User: How can a helical binder grip a site that mixes hydrophobic side chains, exposed backbone and charges of both signs? The target is sporulation protein YqfC from Sulfobacillus thermosulfidooxidans.

Target: MKRGKNLTRVAQWLEIPPEVLVNVPRIEVVGHLQFRVENHRGLQKYGPEHIVLRLAEGYLVVRGKDLVIGWIDRGEILVTGQVHSLVFQEGQR

Starting binder, 85 residues: SEEEEEKKEFIFNLLKILLQGQRELKAFVKENADDKSKEAKAKKAQMIKNITALIKGIEKQSPNLDPKALKIIKKAKALAEKAAQ

A model of the two together, with the target as the first chain:
């Protein structure tokens, strides 16, 4: 079956192992009112303008205003408040 | 097991943040006892909400927390209740 270069790339992309997808952070942002992160490795730092989440590799740094933890579970967190930025950063000790 | 080790690490990390939040709320209440502003009330409520969310996150993981964790949580709950008055 002739699929061309684009179909081959789609098949290669779709072959991502499931365990990689479980370890990749998933971020959902609803407007500027809240965000939810899945597959984080823990809450490292919390403040009303600055949240740091550990990831499998590096950190997720969230900046905002009036950030409040709605709830937190292993690998999942909901935060409400005004979200200004979300940045992936390399891990340093 | 690996799941039990991940749960223990999660609980430990949240307990550390809860202890810091507890210290900050205590300091805030002491330093702002006379501040009736809307901003001070909102900040206190925010601190209380975060402490409550941390406690719930920890308690959800294990019904059998060790005595040190239970003591920390008990103190944090009492502080949050008093501060909310």
């Amino acid at each position: 079956m002739k699929r061309g270069k684009n179909l081959t790339r789609v098949a290669q992309w779709l072959e991502i192992p499931p365990e990689v997808l479980v370890n990749v952070p998933r971020i959902e942002v609803v407007g500027h009112l809240q965000f939810r992160v899945e597959n984080h490795r823990g809450l490292q730092k919390y403040g009303p303008e600055h949240i740091v989440l550990r990831l499998a590799e590096g950190y997720l740094v969230v900046r905002g205003k009036d950030l409040v933890i709605g709830w937190i579970d292993r690998g999942e967190i909901l935060v409400t408040g005004q979200v200004h930025s979300l940045v992936f950063q390399e891990g340093q000790r | 097991s690996e799941e039990e080790e991940e749960k223990k690490e999660f609980i430990f990390n949240l307990l550390k943040i809860l202890l810091q939040g507890q210290r900050e709320l205590k300091a805030f209440v002491k330093e702002n006892a006379d501040d009736k502003s809307k901003e001070a009330k909102a900040k206190k409520a925010q601190m209380i909400k975060n402490i409550t969310a941390l406690i719930k996150g920890i308690e959800k993981q294990s019904p059998n927390l060790d005595p040190k964790a239970l003591k920390i949580i008990k103190k944090a709950k009492a502080l949050a209740e008093k501060a909310a008055q």

Expert: It has to cover the nonpolar patches without stranding polar groups. Here, binder helix 1 lies against target L43, I72 and R74, while helix 2 meets target Y46, V68, I69 and D73. Every structure and binding outcome discussed is computed, not measured.

User: What would you anticipate from E6Y/Q61E in the binder?

Expert: A predicted improvement, so this candidate becomes the parent. On helix 1, E6 has no steady contact, whereas tyrosine rests against target R41 and R74 and hydrogen-bonds to the backbone of H40 and R74. On helix 2, E61 trades glutamine's hydrogen bond to target D73 for a salt bridge with R74, despite D73's like charge. Either mutation could be responsible.

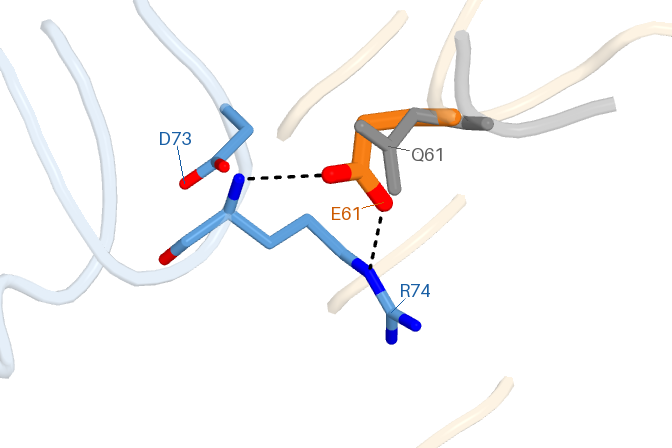
Q61E beside target D73 and R74, with the old side chain gray, the new one orange and target residues blue. Throughout, dashed lines are the polar contacts of just the one model drawn; the text counts only contacts that most of the models share.

User: Should I prioritize E9Q/N50L?

Expert: No, predicted binding falls. Neutral Q9 gives up helix 1's salt bridge with target R54. On helix 2, leucine still touches target Y46 but cannot make asparagine's hydrogen bonds to that residue and the I69 backbone. Both losses may matter.

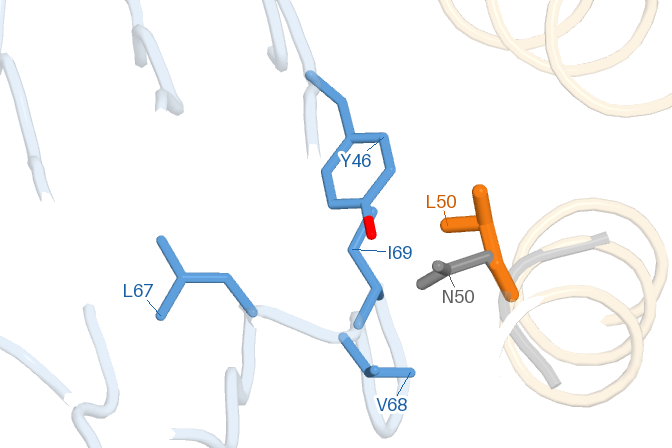
N50L with target Y46, V68 and I69.

User: Does G57T weaken the interaction?

Expert: Yes, severely, in the prediction. This helix 2 glycine only grazes target I72. Threonine contacts I72 and hydrogen-bonds to its backbone, but binder L14 loses I72 and binder K60 loses its salt bridge with target D73. The added bulk probably displaces them.

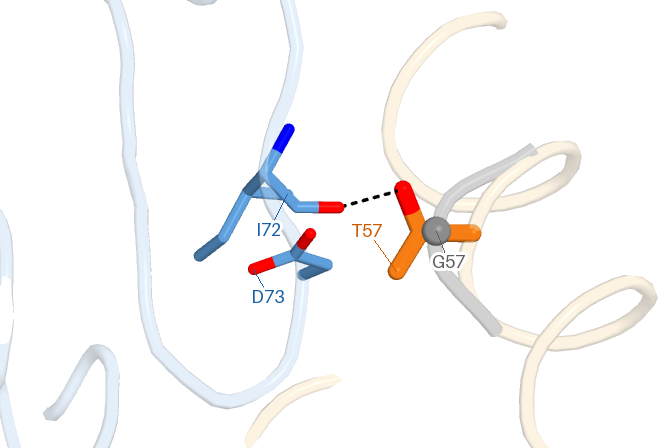
G57T with target I72 and D73.

User: Is K7E/E9D worse than the parent?

Expert: Yes, it is predicted to be worse. On helix 1, E7 gains a salt bridge with target R74, but binder E3 loses its own. The shorter D9 hardly reaches target R54, so two bridges go and only one arrives.

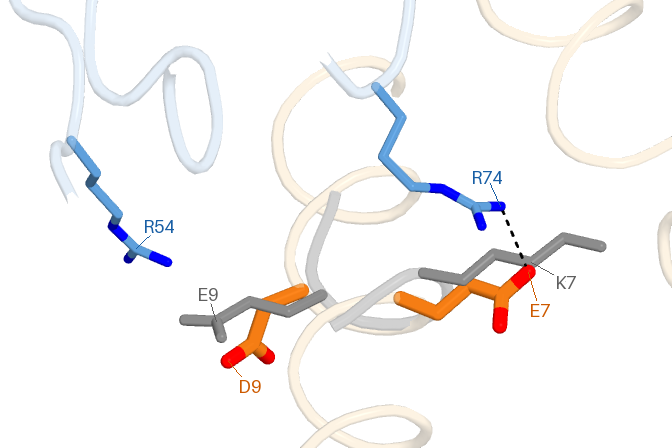
K7E/E9D with target R54 and R74.

User: Real talk, is E3I bad news?

Expert: Yes, predicted binding suffers. Isoleucine near the start of helix 1 makes no steady contact, the salt bridge with target R74 disappears, and binder K7 now sits near that arginine's like charge.

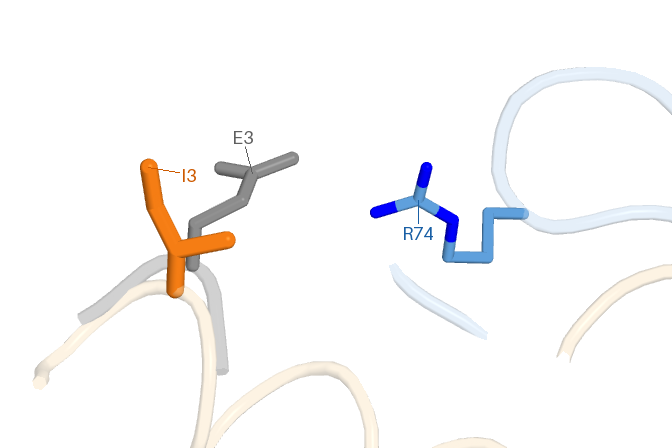
E3I with target R74.

User: What would you expect from N50T?

Expert: A predicted improvement, and it is carried forward. Threonine keeps the hydrogen bonds to target Y46 and the I69 backbone, while its close contact shifts from V68 to I69. Its methyl group may suit that hydrophobic neighbor while the hydroxyl does the polar work.

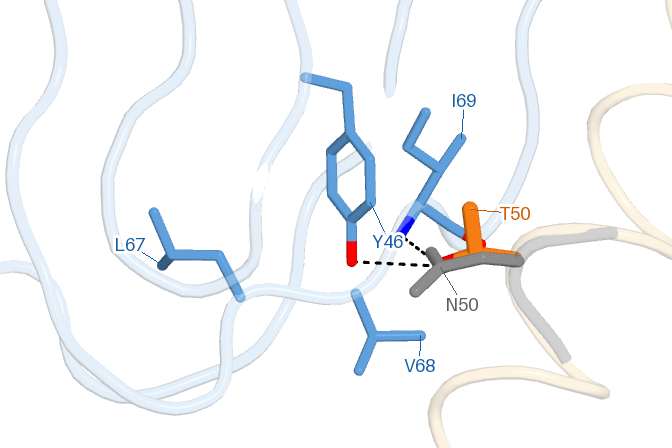
N50T with target Y46, V68 and I69.

User: Is E3T worth prioritizing?

Expert: Not particularly, as predicted binding is unchanged. Threonine only brushes target R74. It gives up the salt bridge just as isoleucine does, so that loss alone does not explain the E3I result.

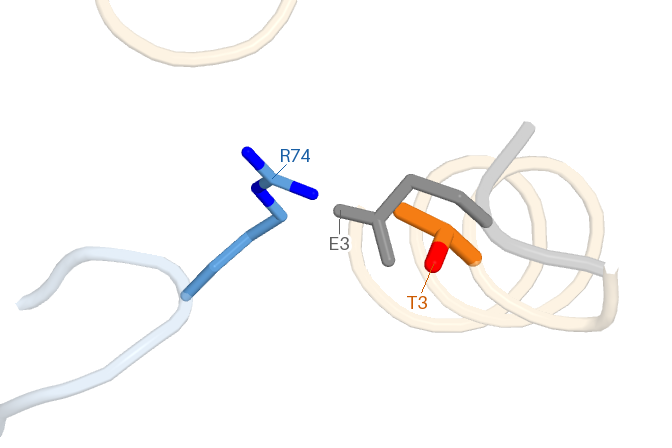
E3T with target R74.

User: Does L14F/Q46L weaken binding?

Expert: Yes, drastically in the prediction, which yields no reliable bound arrangement. In the parent, L14 on helix 1 nestles against target L43 and I72, and Q46 on helix 2 meets target D66 and V68. Phenylalanine may be too bulky, but neither mutation can be singled out.

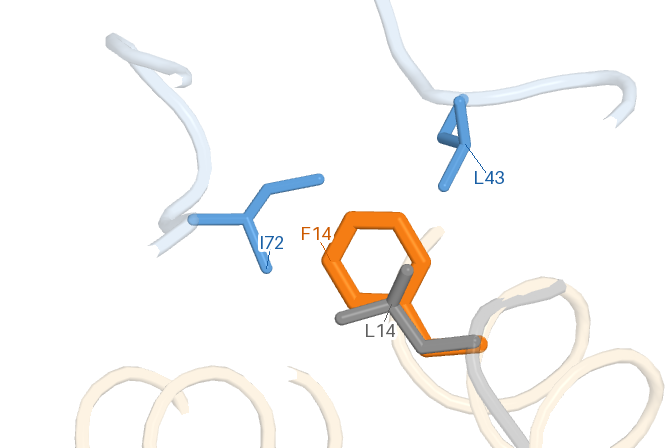
L14F near target L43 and I72, with the variant laid onto the parent's pose.

User: Is Q22R worse than the parent?

Expert: No, they are computed to be equivalent. Neither side chain at this helix 1 position touches the target steadily, so the new charge has no partner there.

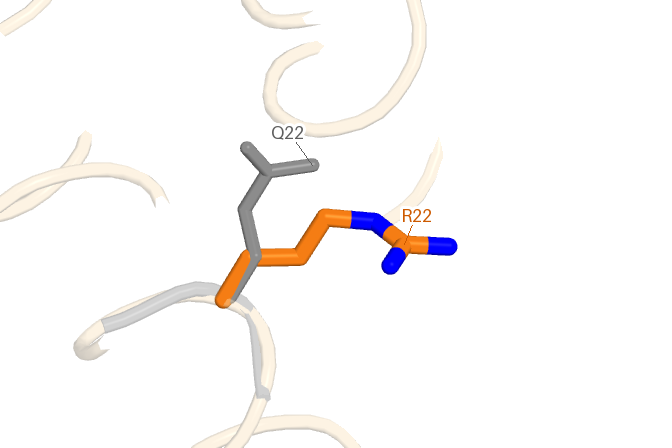
Q22R, with no target residue close enough to draw.

User: Is F10K bad news?

Expert: Yes, predicted binding suffers badly. The helix 1 ring lies across target I72, D73 and R74, whereas lysine only skims the nearby surface. Binder E3 and Y6 also lose their hold on R74, suggesting that the ring organizes this corner.

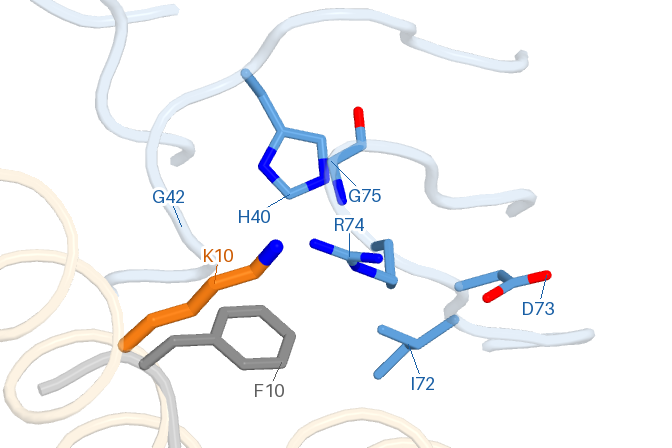
F10K with target H40, G42, I72, D73 and R74.

User: What would you anticipate from F10R/E61W?

Expert: A predicted decline. Arginine hydrogen-bonds to the backbone of target R41 and R74 but abandons I72. Tryptophan touches R74 without glutamate's salt bridge, and binder E3 and Y6 again let go of R74. The new hydrogen bonds apparently fail to compensate.

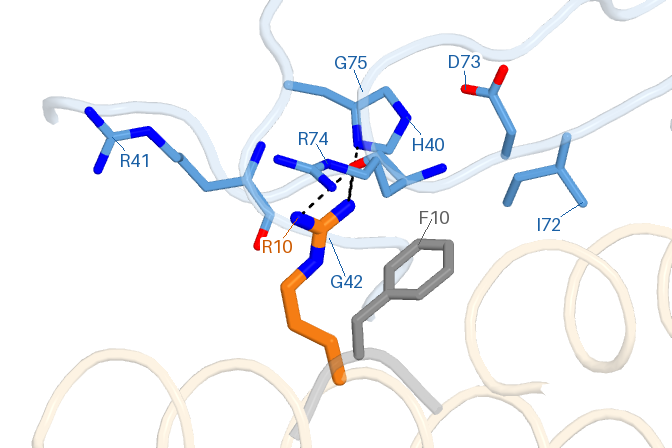
F10R with target R41, G42, I72 and R74.

User: Should I prioritize K7R?

Expert: There is no particular reason, since predicted binding holds steady. Both long, positive side chains lie along target R74, so little changes chemically.

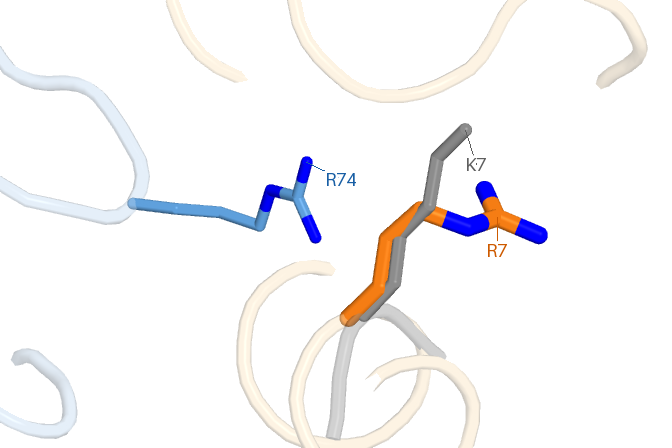
K7R with target R74.

User: Does reverting with Y6E weaken the interaction?

Expert: No, it is modelled as essentially unaffected, although glutamate gives up tyrosine's backbone hydrogen bonds and contact with target R41, and scarcely meets R74. That points to Q61E as the source of the first gain, though the parent has since acquired T50. Y6 stays.

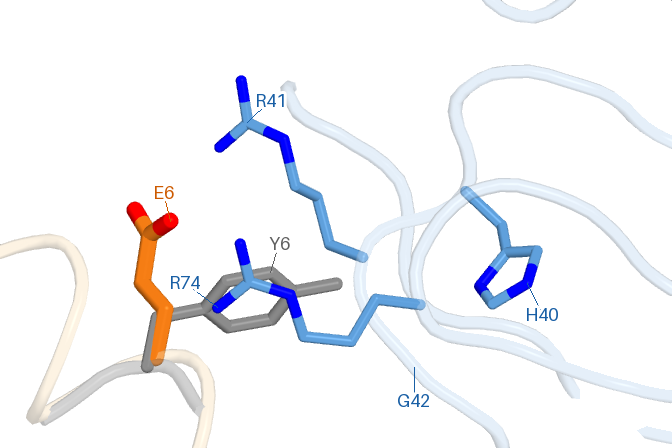
Y6E with target H40, R41 and R74.

User: Is Q46R worse than the parent?

Expert: No, it is predicted to be better, and becomes the new parent. Arginine keeps glutamine's contacts with target D66 and V68 and adds a salt bridge with D66, the likely source of the gain.

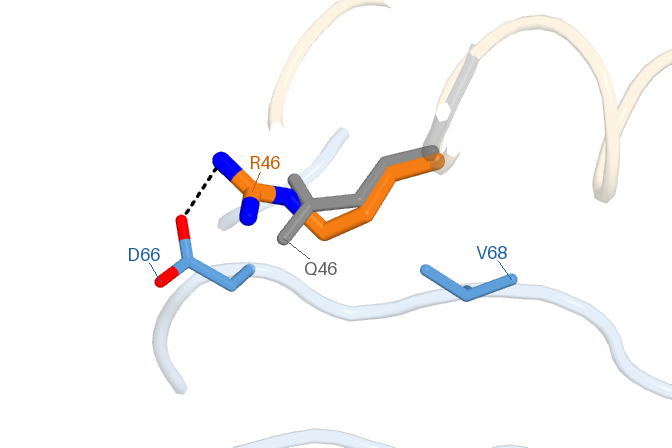
Q46R with target D66 and V68.

User: Real talk, does K7E/T50L hurt?

Expert: Yes, predicted binding drops. E7 again pairs with target R74, but L50 forfeits the hydrogen bonds to target Y46 and I69. Binder I17 also slips off target K45, and binder L54 off I69. Both candidates containing L50 lose those hydrogen bonds and fare worse, though each carries a second mutation.

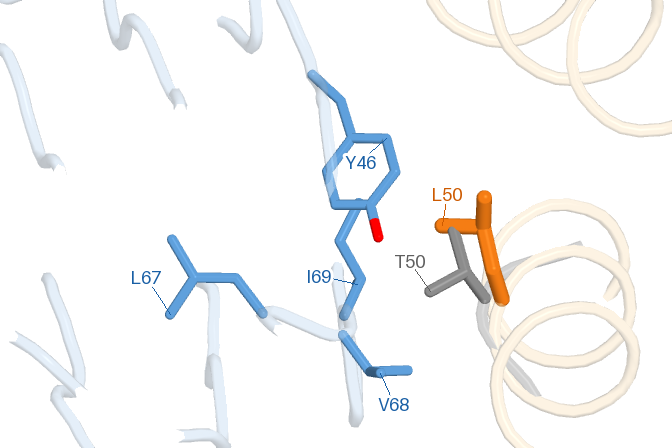
T50L with target Y46, V68 and I69.

User: What would you expect from T50Y/E61W?

Expert: A steep predicted decline, with no dependable placement on the target. Tyrosine may not fit threonine's spot beside target Y46 and I69, and tryptophan cannot replace the salt bridge with R74. The earlier W61 candidate still has a modelled pose, which casts suspicion on Y50 without isolating it.

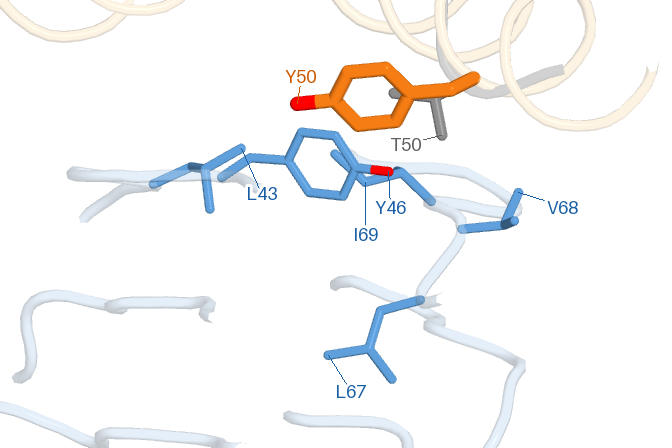
T50Y near target Y46 and I69, with the variant laid onto the parent's pose.

User: Should I prioritize G57N/K60H?

Expert: No, predicted binding falls sharply. Asparagine hydrogen-bonds to the backbone of target I72, but histidine loses lysine's salt bridge with D73 and makes no steady contact. Binder L54 also leaves target I69, and E61 loses its hydrogen bond to the R74 backbone. Crowding at position 57 would fit both this candidate and G57T.

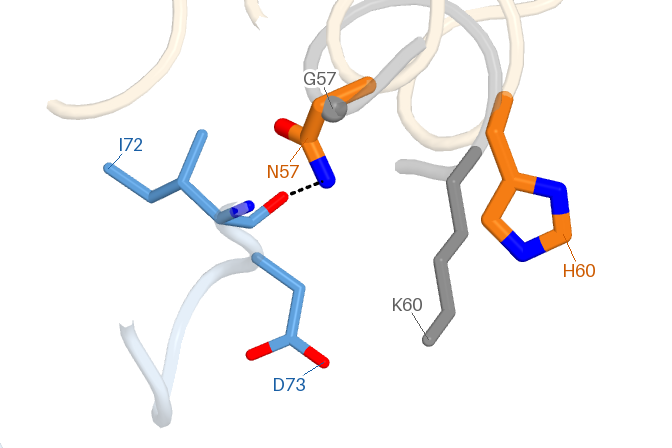
G57N/K60H with target I72 and D73.

User: Which design comes out best, and what does this target want?

Expert: The best carries E6Y/Q46R/N50T/Q61E and is predicted to bind far better than the start, with a confidently modelled interface.

Final binder: SEEEEYKKEFIFNLLKILLQGQRELKAFVKENADDKSKEAKAKKARMIKTITALIKGIEKESPNLDPKALKIIKKAKALAEKAAQ

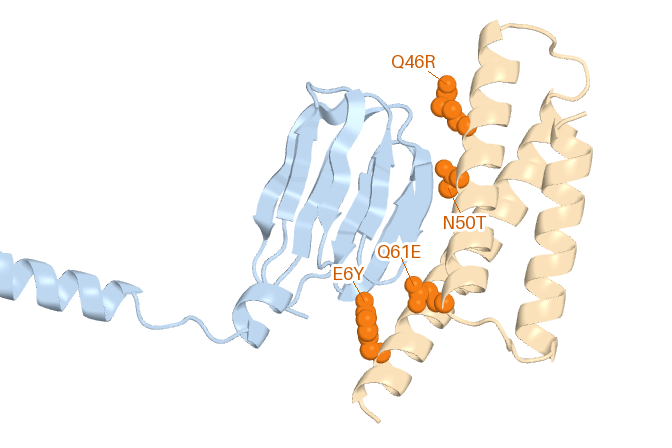
The final complex, with the target pale blue, the binder pale orange and side chains that differ from the start as orange spheres.

The predictions favor a hydrophobic center on helix 1, with F10 over target I72 and R74, and L14 and I17 against target L43. On helix 2, they favor glycine at 57 and a small hydrogen-bonding side chain at 50, where threonine serves target Y46 and I69 best among those tried.

Around that center, they favor complementary charges: binder R46 with target D66, K60 with D73, E61 with R74 and probably E9 with R54. Binder positions 6 and 22 tolerate the changes tried, as do 3 with threonine and 7 with arginine.

They disfavor a positive side chain at 10, added bulk at 57, isoleucine at 3 and, less certainly, large residues at 14 or 50. A new hydrogen bond or salt bridge is not expected to help if it dislodges the contacts around it.